# Fitting a nanobody to an MGMT family protein

The surface this nanobody covers is a largely hydrophobic patch of helices, bordered by loops that carry several polar and charged side chains. It belongs to an MGMT family protein from Verrucomicrobiales. All the structures and binding effects described here are computed, not measured.

Target sequence: MKAKPDPEPTDFQKTVYEAVRRIPAGKVSSYALIAAWIRRGSARTVGTALRHAPDDPTIPCHRVICSDGRVGGFGGEIDGPHVARKERLLRKEGVPFTGKGKVDPVAFM

Starting nanobody: QVQLQESGGGLVQAGGSLRLSCAASGNISSSNVDGWYRQAPGKEREFVAAIIPFGMTIYADSVKGRFTISRDNAKNTVYLQMNSLKPEDTAVYYCASGSYRYWGQGTQVTVSS

In silico complex, binder last:
Amino acid sequence: MKAKPDPEPTDFQKTVYEAVRRIPAGKVSSYALIAAWIRRGSARTVGTALRHAPDDPTIPCHRVICSDGRVGGFGGEIDGPHVARKERLLRKEGVPFTGKGKVDPVAFM
Amino acid sequence: QVQLQESGGGLVQAGGSLRLSCAASGNISSSNVDGWYRQAPGKEREFVAAIIPFGMTIYADSVKGRFTISRDNAKNTVYLQMNSLKPEDTAVYYCASGSYRYWGQGTQVTVSS
Repeated sequence: MKAKPDPEPTDFQKTVYEAVRRIPAGKVSSYALIAAWIRRGSARTVGTALRHAPDDPTIPCHRVICSDGRVGGFGGEIDGPHVARKERLLRKEGVPFTGKGKVDPVAFM
Repeated sequence: QVQLQESGGGLVQAGGSLRLSCAASGNISSSNVDGWYRQAPGKEREFVAAIIPFGMTIYADSVKGRFTISRDNAKNTVYLQMNSLKPEDTAVYYCASGSYRYWGQGTQVTVSS
């Protein structure tokens, strides 16, 4: 099936964004956990939905991390401007870490 | 109100296996995070393994592929299966439950070469 321009979020995307909105400051989820929570999709499809998220401050995409606790970035980056910014936001929100780029699992919801 | 009791620690030769158990005296929600930490003498406590919601698991890099965390909800018990043990795994192992609200007293694991 050919990809179409999508000016409005799909039903799946809306479901993902609503789940992400429920993650409070100081907590995190993962792409795989979001898929399990909503009982749809996969880590991959959730990740794709979040990359297409509207510029909406009520959708805290930075609170969604890798399932192994790594903050992560596009393409599995360990370090870089986007990963560093995401880590700074999480630390500012009180998310505990076990090391550079590794979130303490207690923060998962 | 919840008490945790670790068991299964002891002395083992390198390459050997141990299974740690952490039994809870009260009800522990499966929507919480349960895990294991360890502390060697003179070192800071370090993360080992956790079960997070939906039964997904996270491991420290140093134990991945050798240790397996699991939970039996009917028994309110969390397990840590430790295979291919190394001297550097020597530590007191602490279980944590209820998203780290509750901690056990610790169990000694000693791995001899």

Residues are numbered sequentially along each chain, not by an antibody scheme. In the starting model, the binder covers target P105, V106 and F108, and its CDR2 loop reaches the target helix bearing A32, L33, A36 and W37. Each mutant is built on the working design, the best so far, and compared with it.

1. Binder I52, in CDR2, packs against target L33 and F108. Can a mutant with I to Q at position 52 out-bind the starting design? Prediction: No, it falls far short. No reliable binding pose emerges, probably because a polar amide is a poor partner for these hydrophobic side chains.

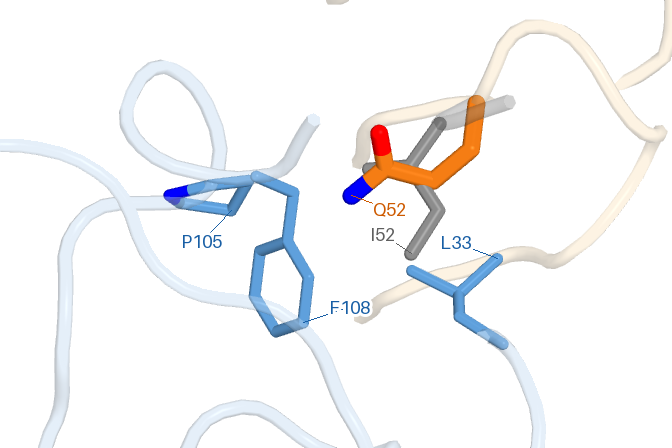
I to Q at position 52, laid onto the earlier pose, with the old side chain gray, the new one orange and target L33, P105 and F108 blue. Each close-up shows one of several predicted models, with close polar atoms joined by dashes; some don't hold up in repeat predictions, and the text doesn't count them.

2. Binder T57, in CDR2, has no steady target contact, while Y100, in CDR3, hydrogen-bonds to target D104 and rests on V106. How do T to I at position 57 and Y to V at position 100 together affect binding strength? Prediction: It decreases sharply. The binder cannot be placed with confidence. Losing the tyrosine's contacts is a plausible cause, though neither mutation is tested alone.

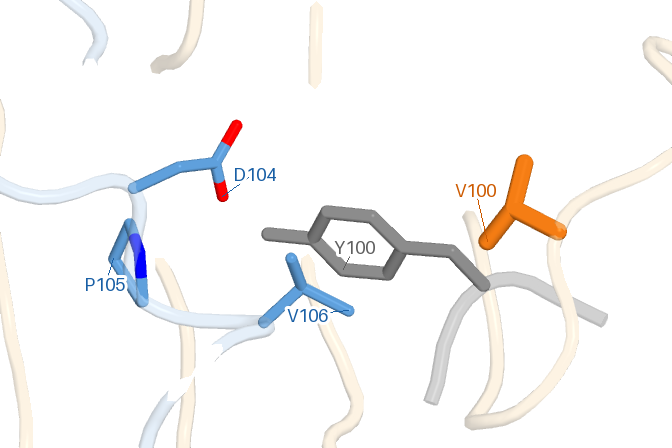
Y to V at position 100, laid onto the earlier pose beside target D104, P105 and V106.

3. Binder S99, in CDR3, only grazes target V106. Is it true that S to N at position 99 would leave binding unaffected? Prediction: No, binding would rise. Asparagine offers a longer side chain with an amide, but it too just brushes V106, so the contacts do not explain the gain. N99 joins the working design.

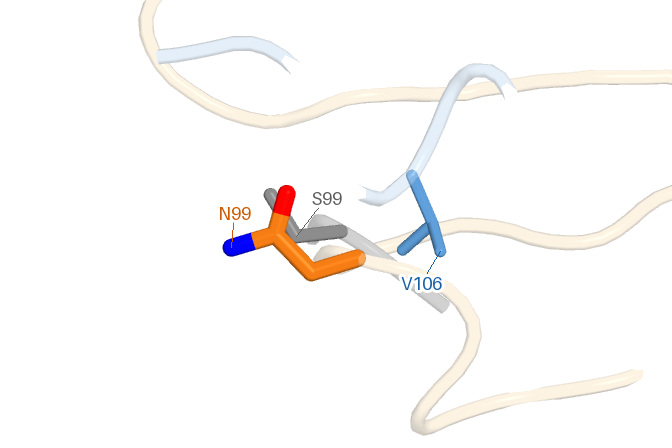
S to N at position 99, beside target V106.

4. I to L at position 52 moves the branch point of the side chain lying against target L33 and F108. Should this mutant be considered a downgrade? Prediction: Yes, a large one. The model finds no convincing pose. Leucine matches isoleucine in size and oiliness, which suggests that shape matters in this version of the binder.

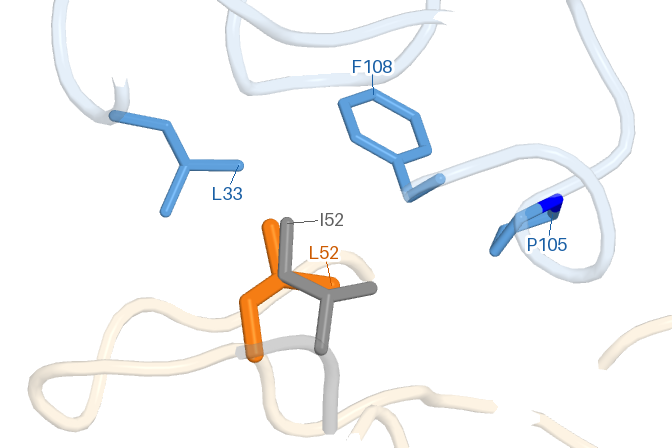
I to L at position 52, with target L33, P105 and F108.

5. Binder V33, in CDR1, sits against target P105 and V106. What happens to binding with V to L at position 33? Prediction: It probably deteriorates badly. No dependable complex forms, perhaps because there is little room for an extra carbon so close to the target's rigid proline.

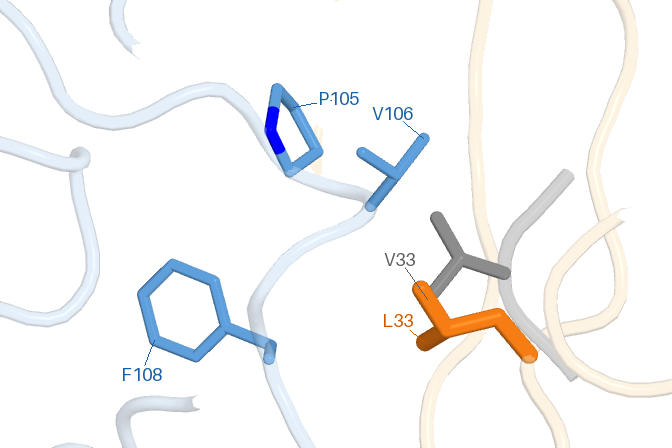
V to L at position 33, with target P105, V106 and F108.

6. In the working design, binder Y100 leans on target V106. Can a mutant with Y to H at position 100 bind more tightly? Prediction: No, it falls short. Histidine still packs against V106, but its smaller, more polar ring may cover the valine less well.

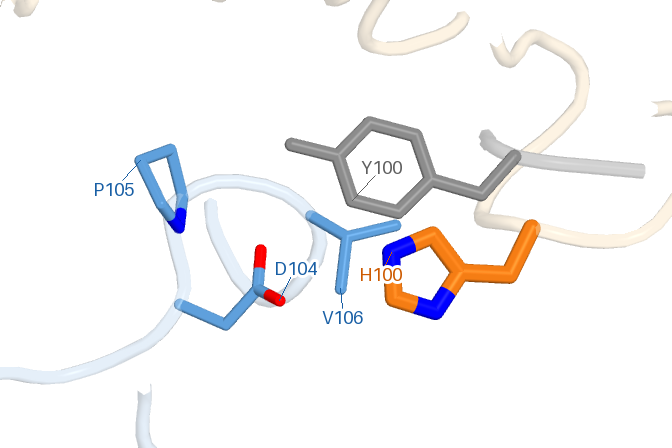
Y to H at position 100, with target D104, P105 and V106.

7. Binder I52 touches target L33 and F108, and I58, also in CDR2, touches target D68, P105 and F108. What is the impact on binding strength of I to T at position 52 plus I to V at position 58? Prediction: It decreases greatly. The pose becomes uncertain. Both mutations trim hydrophobic surface beside F108, and either could be responsible.

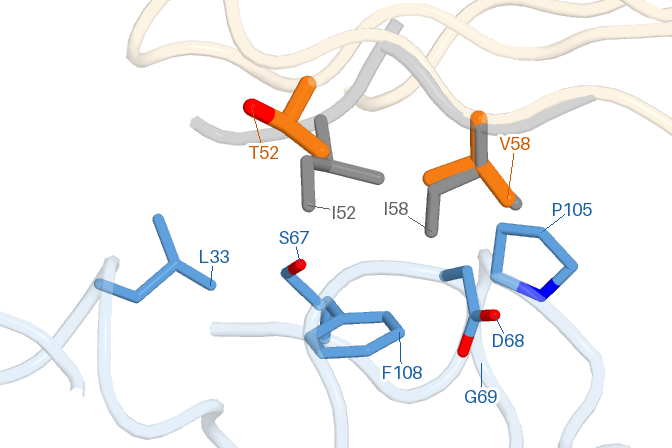
I to T at position 52 and I to V at position 58, laid onto the earlier pose near target L33, D68, P105 and F108.

8. Y to F at position 100 removes the hydroxyl from the ring resting on target V106. Would that leave binding unaffected? Prediction: No, binding would drop steeply. The model cannot settle on a pose. The hydroxyl seems to matter when a ring occupies this spot, possibly because the acidic target D104 is nearby.

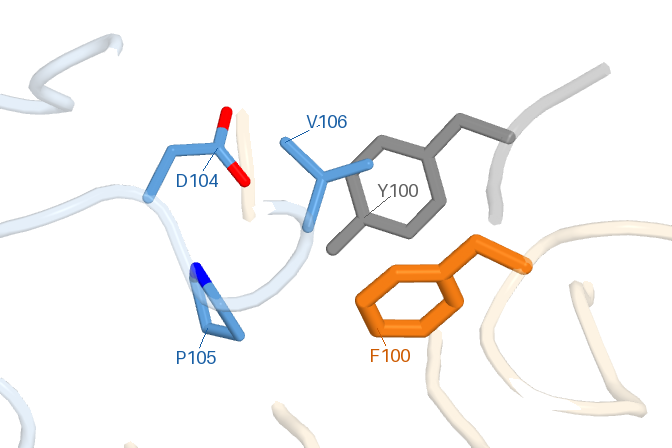
Y to F at position 100, with target D104, P105 and V106.

9. Y to L at position 100 replaces the same ring on target V106 with a branched aliphatic chain. Does this count as a downgrade from the working design? Prediction: Yes, a severe one. No trustworthy pose remains, suggesting that hydrophobicity alone cannot stand in for tyrosine here.

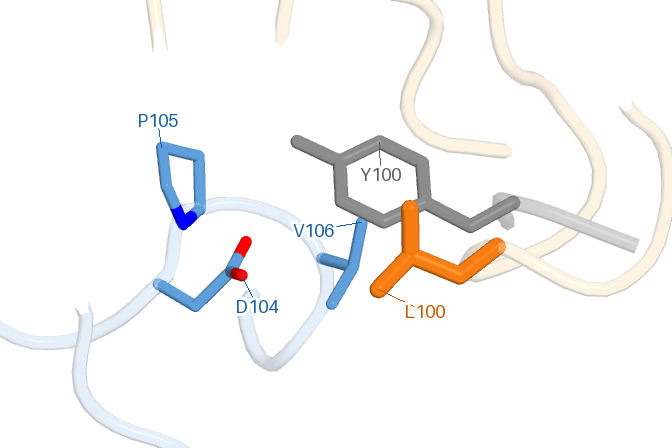
Y to L at position 100, with target D104, P105 and V106.

10. Binder I52 contacts target L33 and F108, while binder N99 skims target V106. What happens to binding with I to F at position 52 and N to M at position 99? Prediction: It probably gets much worse. The binder has no clear placement. The ring may crowd its neighbors, or the amide may be missed, but the pair leaves that unresolved.

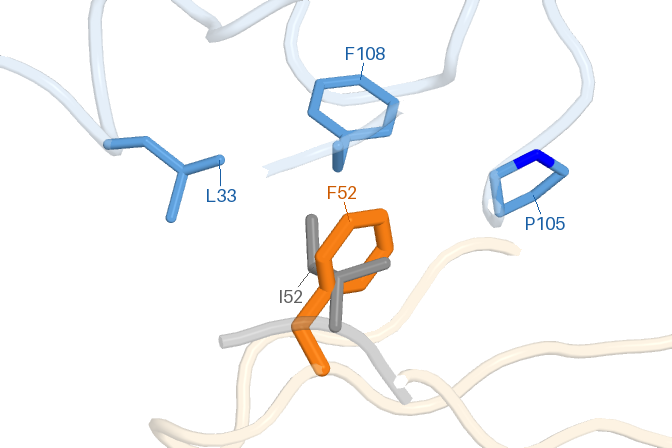
I to F at position 52, laid onto the earlier pose near target L33, P105 and F108.

11. V to I at position 33 keeps valine's branching but adds a carbon to the side chain touching target P105 and V106. Can this mutant out-bind the working design? Prediction: No, it falls far behind. As with leucine, no reliable pose appears, strengthening the inference that space here is tight.

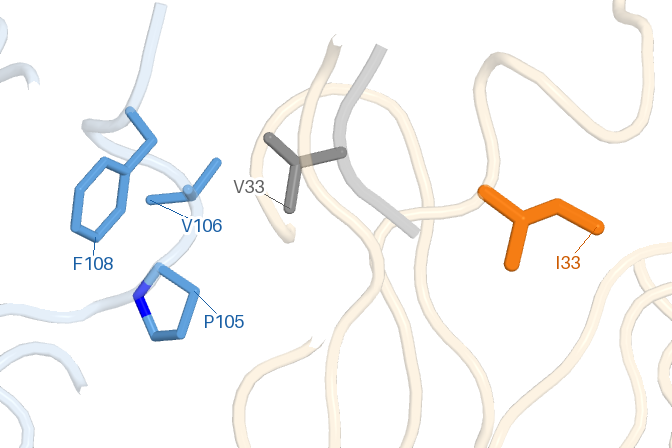
V to I at position 33, laid onto the earlier pose near target P105, V106 and F108.

12. Binder I58 nestles among target D68, P105 and F108. How does I to W at position 58 affect binding strength? Prediction: It decreases sharply. The complex is no longer well defined, probably because tryptophan's broad, rigid rings cannot fit where isoleucine does.

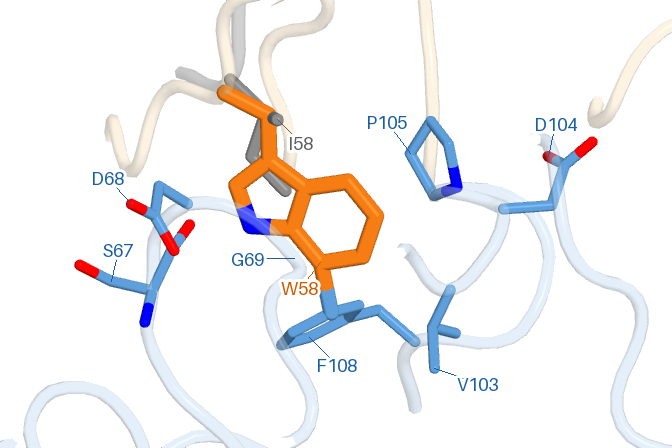
I to W at position 58, with target residues including D68, D104, P105 and F108.

13. Y to W at position 100 enlarges the aromatic group that meets target V106. Is it true that binding would stay the same? Prediction: No, it would drop a long way. No convincing pose is found. Tryptophan is bulkier and lacks tyrosine's hydroxyl, and either difference could matter.

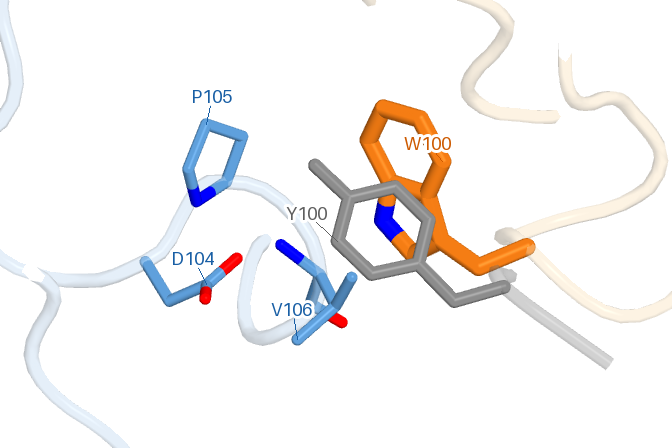
Y to W at position 100, with target D104, P105 and V106.

14. Binder S31, in CDR1, makes no lasting target contact, and binder Y100 lies against target V106. Is a mutant with S to K at position 31 and Y to G at position 100 a downgrade? Prediction: No, an upgrade. K31 has no steady contact either, and G100 hardly reaches V106. However, binder N99 now hydrogen-bonds to the backbone of target V106 and F108, and binder V33 gains contact with F108, while binder P53 loses its contact with target M109. Small, flexible glycine may let CDR3 bring N99 into place, though a contribution from lysine cannot be excluded. Both mutations enter the working design.

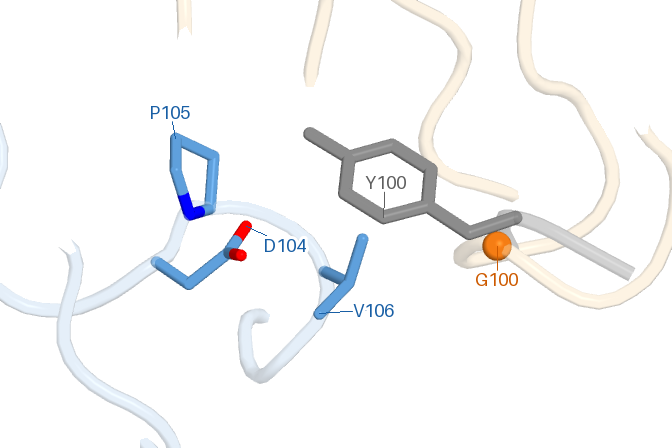
Y to G at position 100, with target D104, P105 and V106.

15. Binder I52 still touches target L33 and F108. What happens to binding when this working design carries I to L at position 52? Prediction: It probably improves. L52 packs against F108 but not L33, and binder V33 loses its contact with target V106, so the contacts alone do not explain the gain. The same mutation fares badly in mutant 4, which suggests that the changes at positions 31 and 100 alter how the binder sits. L52 is carried forward.

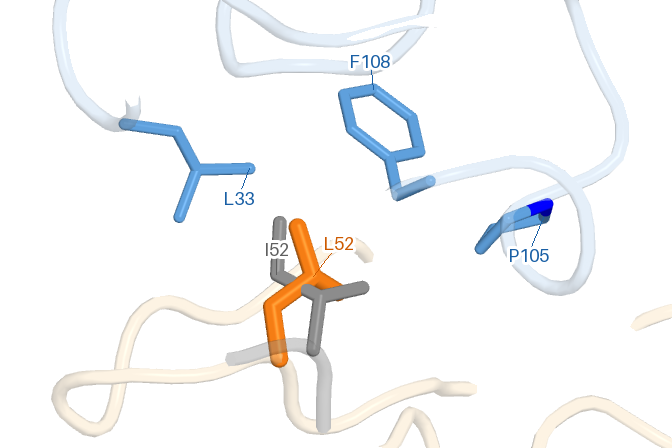
I to L at position 52, with target L33, P105 and F108.

16. Binder V33 now rests on target P105 and F108. Can a mutant with V to N at position 33 out-bind the working design? Prediction: No, it falls far short. N33 packs against F108 and hydrogen-bonds to the backbone of P105 and F108, but binder N99 loses its bonds to the backbone of target V106 and F108. The asparagines may compete for the same stretch of backbone, so the new bonds come at the expense of existing ones.

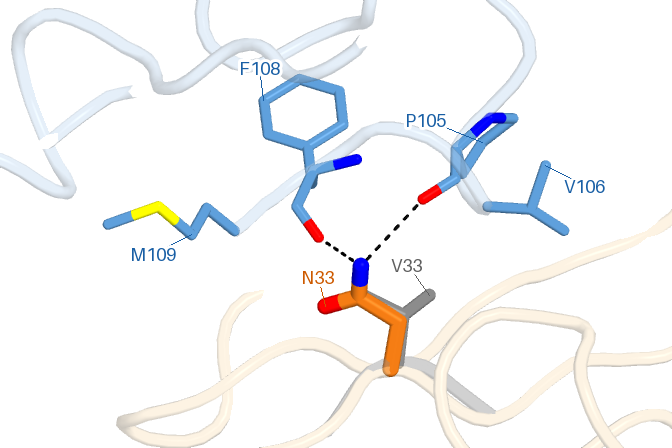
V to N at position 33, with target P105, V106, F108 and M109.

17. Binder F54, in CDR2, lies against target L33, A36 and W37, and binder I58 against target D68, P105 and F108. What do F to L at position 54 and I to A at position 58 do to binding strength? Prediction: It decreases greatly. No dependable pose survives. Both side chains shrink, so lost hydrophobic packing at either site is a likely cause.

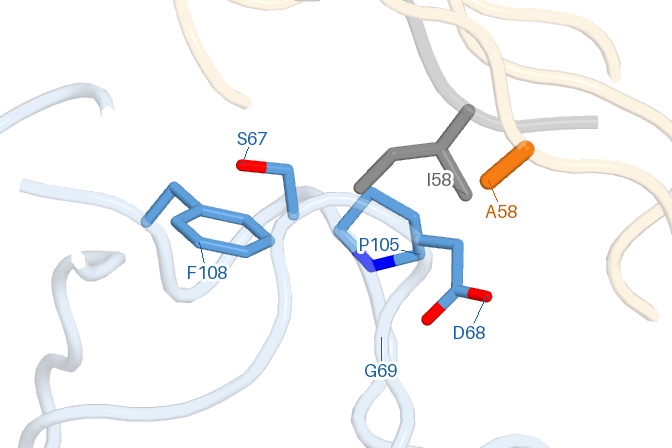
I to A at position 58, with target S67, D68, G69, P105 and F108.

18. Binder I58 meets target D68, P105 and F108, while binder G100 only grazes target V106. Would I to P at position 58 with G to L at position 100 leave binding unaffected? Prediction: No, binding would fall steeply. The binder's placement becomes unreliable. Proline may distort the backbone, and leucine may keep N99 from the target, but their effects cannot be separated.

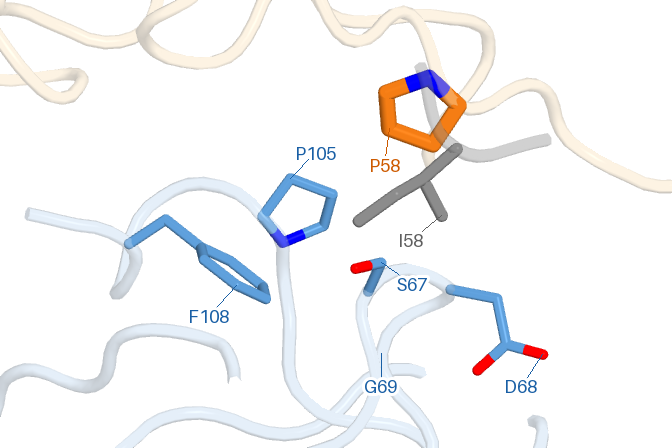
I to P at position 58, with target S67, D68, G69, P105 and F108.

19. Binder L52 and I58 both touch target F108, and I58 also touches target D68 and P105. Should L to F at position 52 with I to D at position 58 be considered a downgrade? Prediction: Yes, a large one. The model yields no credible pose. Aspartate would put a negative charge near D68, and phenylalanine may be too bulky, so either could be at fault.

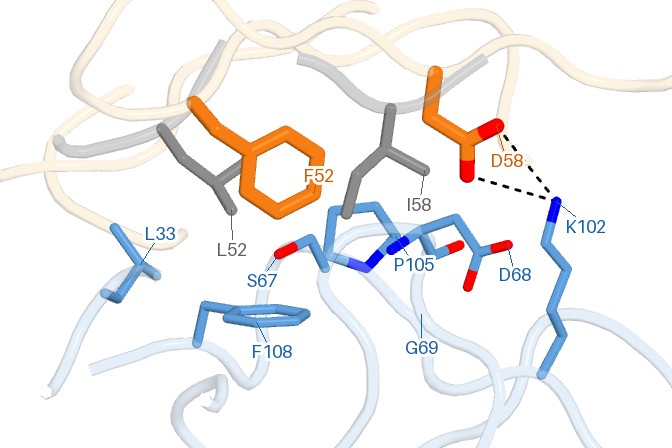
L to F at position 52 and I to D at position 58, with target residues including L33, D68, P105 and F108.

The best design overall is mutant 15, which is predicted to bind far better than the starting nanobody and has a confidently modelled interface. It carries S to K at position 31, I to L at position 52, S to N at position 99 and Y to G at position 100.

Final nanobody: QVQLQESGGGLVQAGGSLRLSCAASGNISSKNVDGWYRQAPGKEREFVAAILPFGMTIYADSVKGRFTISRDNAKNTVYLQMNSLKPEDTAVYYCASGNGRYWGQGTQVTVSS

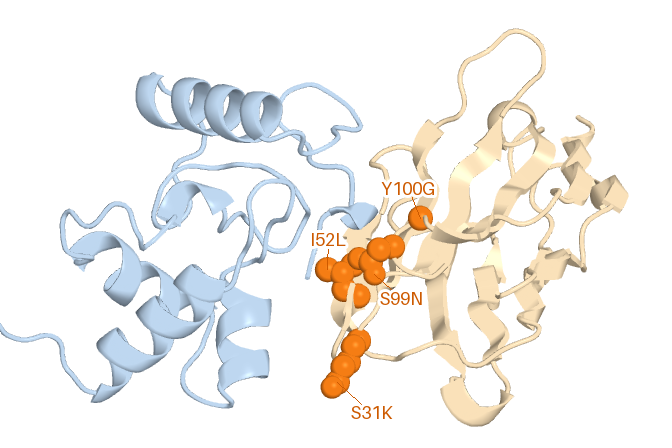
The final complex, with the target pale blue, the binder pale orange and the side chains that differ from the start as orange spheres.

So what does this target want? The predictions favor closely fitted hydrophobic side chains around target P105 and F108: valine at binder position 33, isoleucine at 58 and a medium-sized aliphatic residue at 52, where leucine comes out ahead only with K31 and G100 present. Binder F54 and M56 extend this packing onto the helix around target L33. In the framework, which is never mutated here, binder F47 covers target T98 and P105, binder Y37 hydrogen-bonds to target D104, and binder D61 forms a salt bridge with target K102.

In CDR3, the predictions favor asparagine at 99, which reaches the target backbone once G100 and K31 arrive together. They argue against larger aliphatic residues or asparagine at 33, glutamine at 52, tryptophan at 58, and histidine, phenylalanine, leucine or tryptophan at 100. Paired mutations add a more tentative warning against threonine or phenylalanine at 52, and against shrinking I58 or giving that position a negative charge.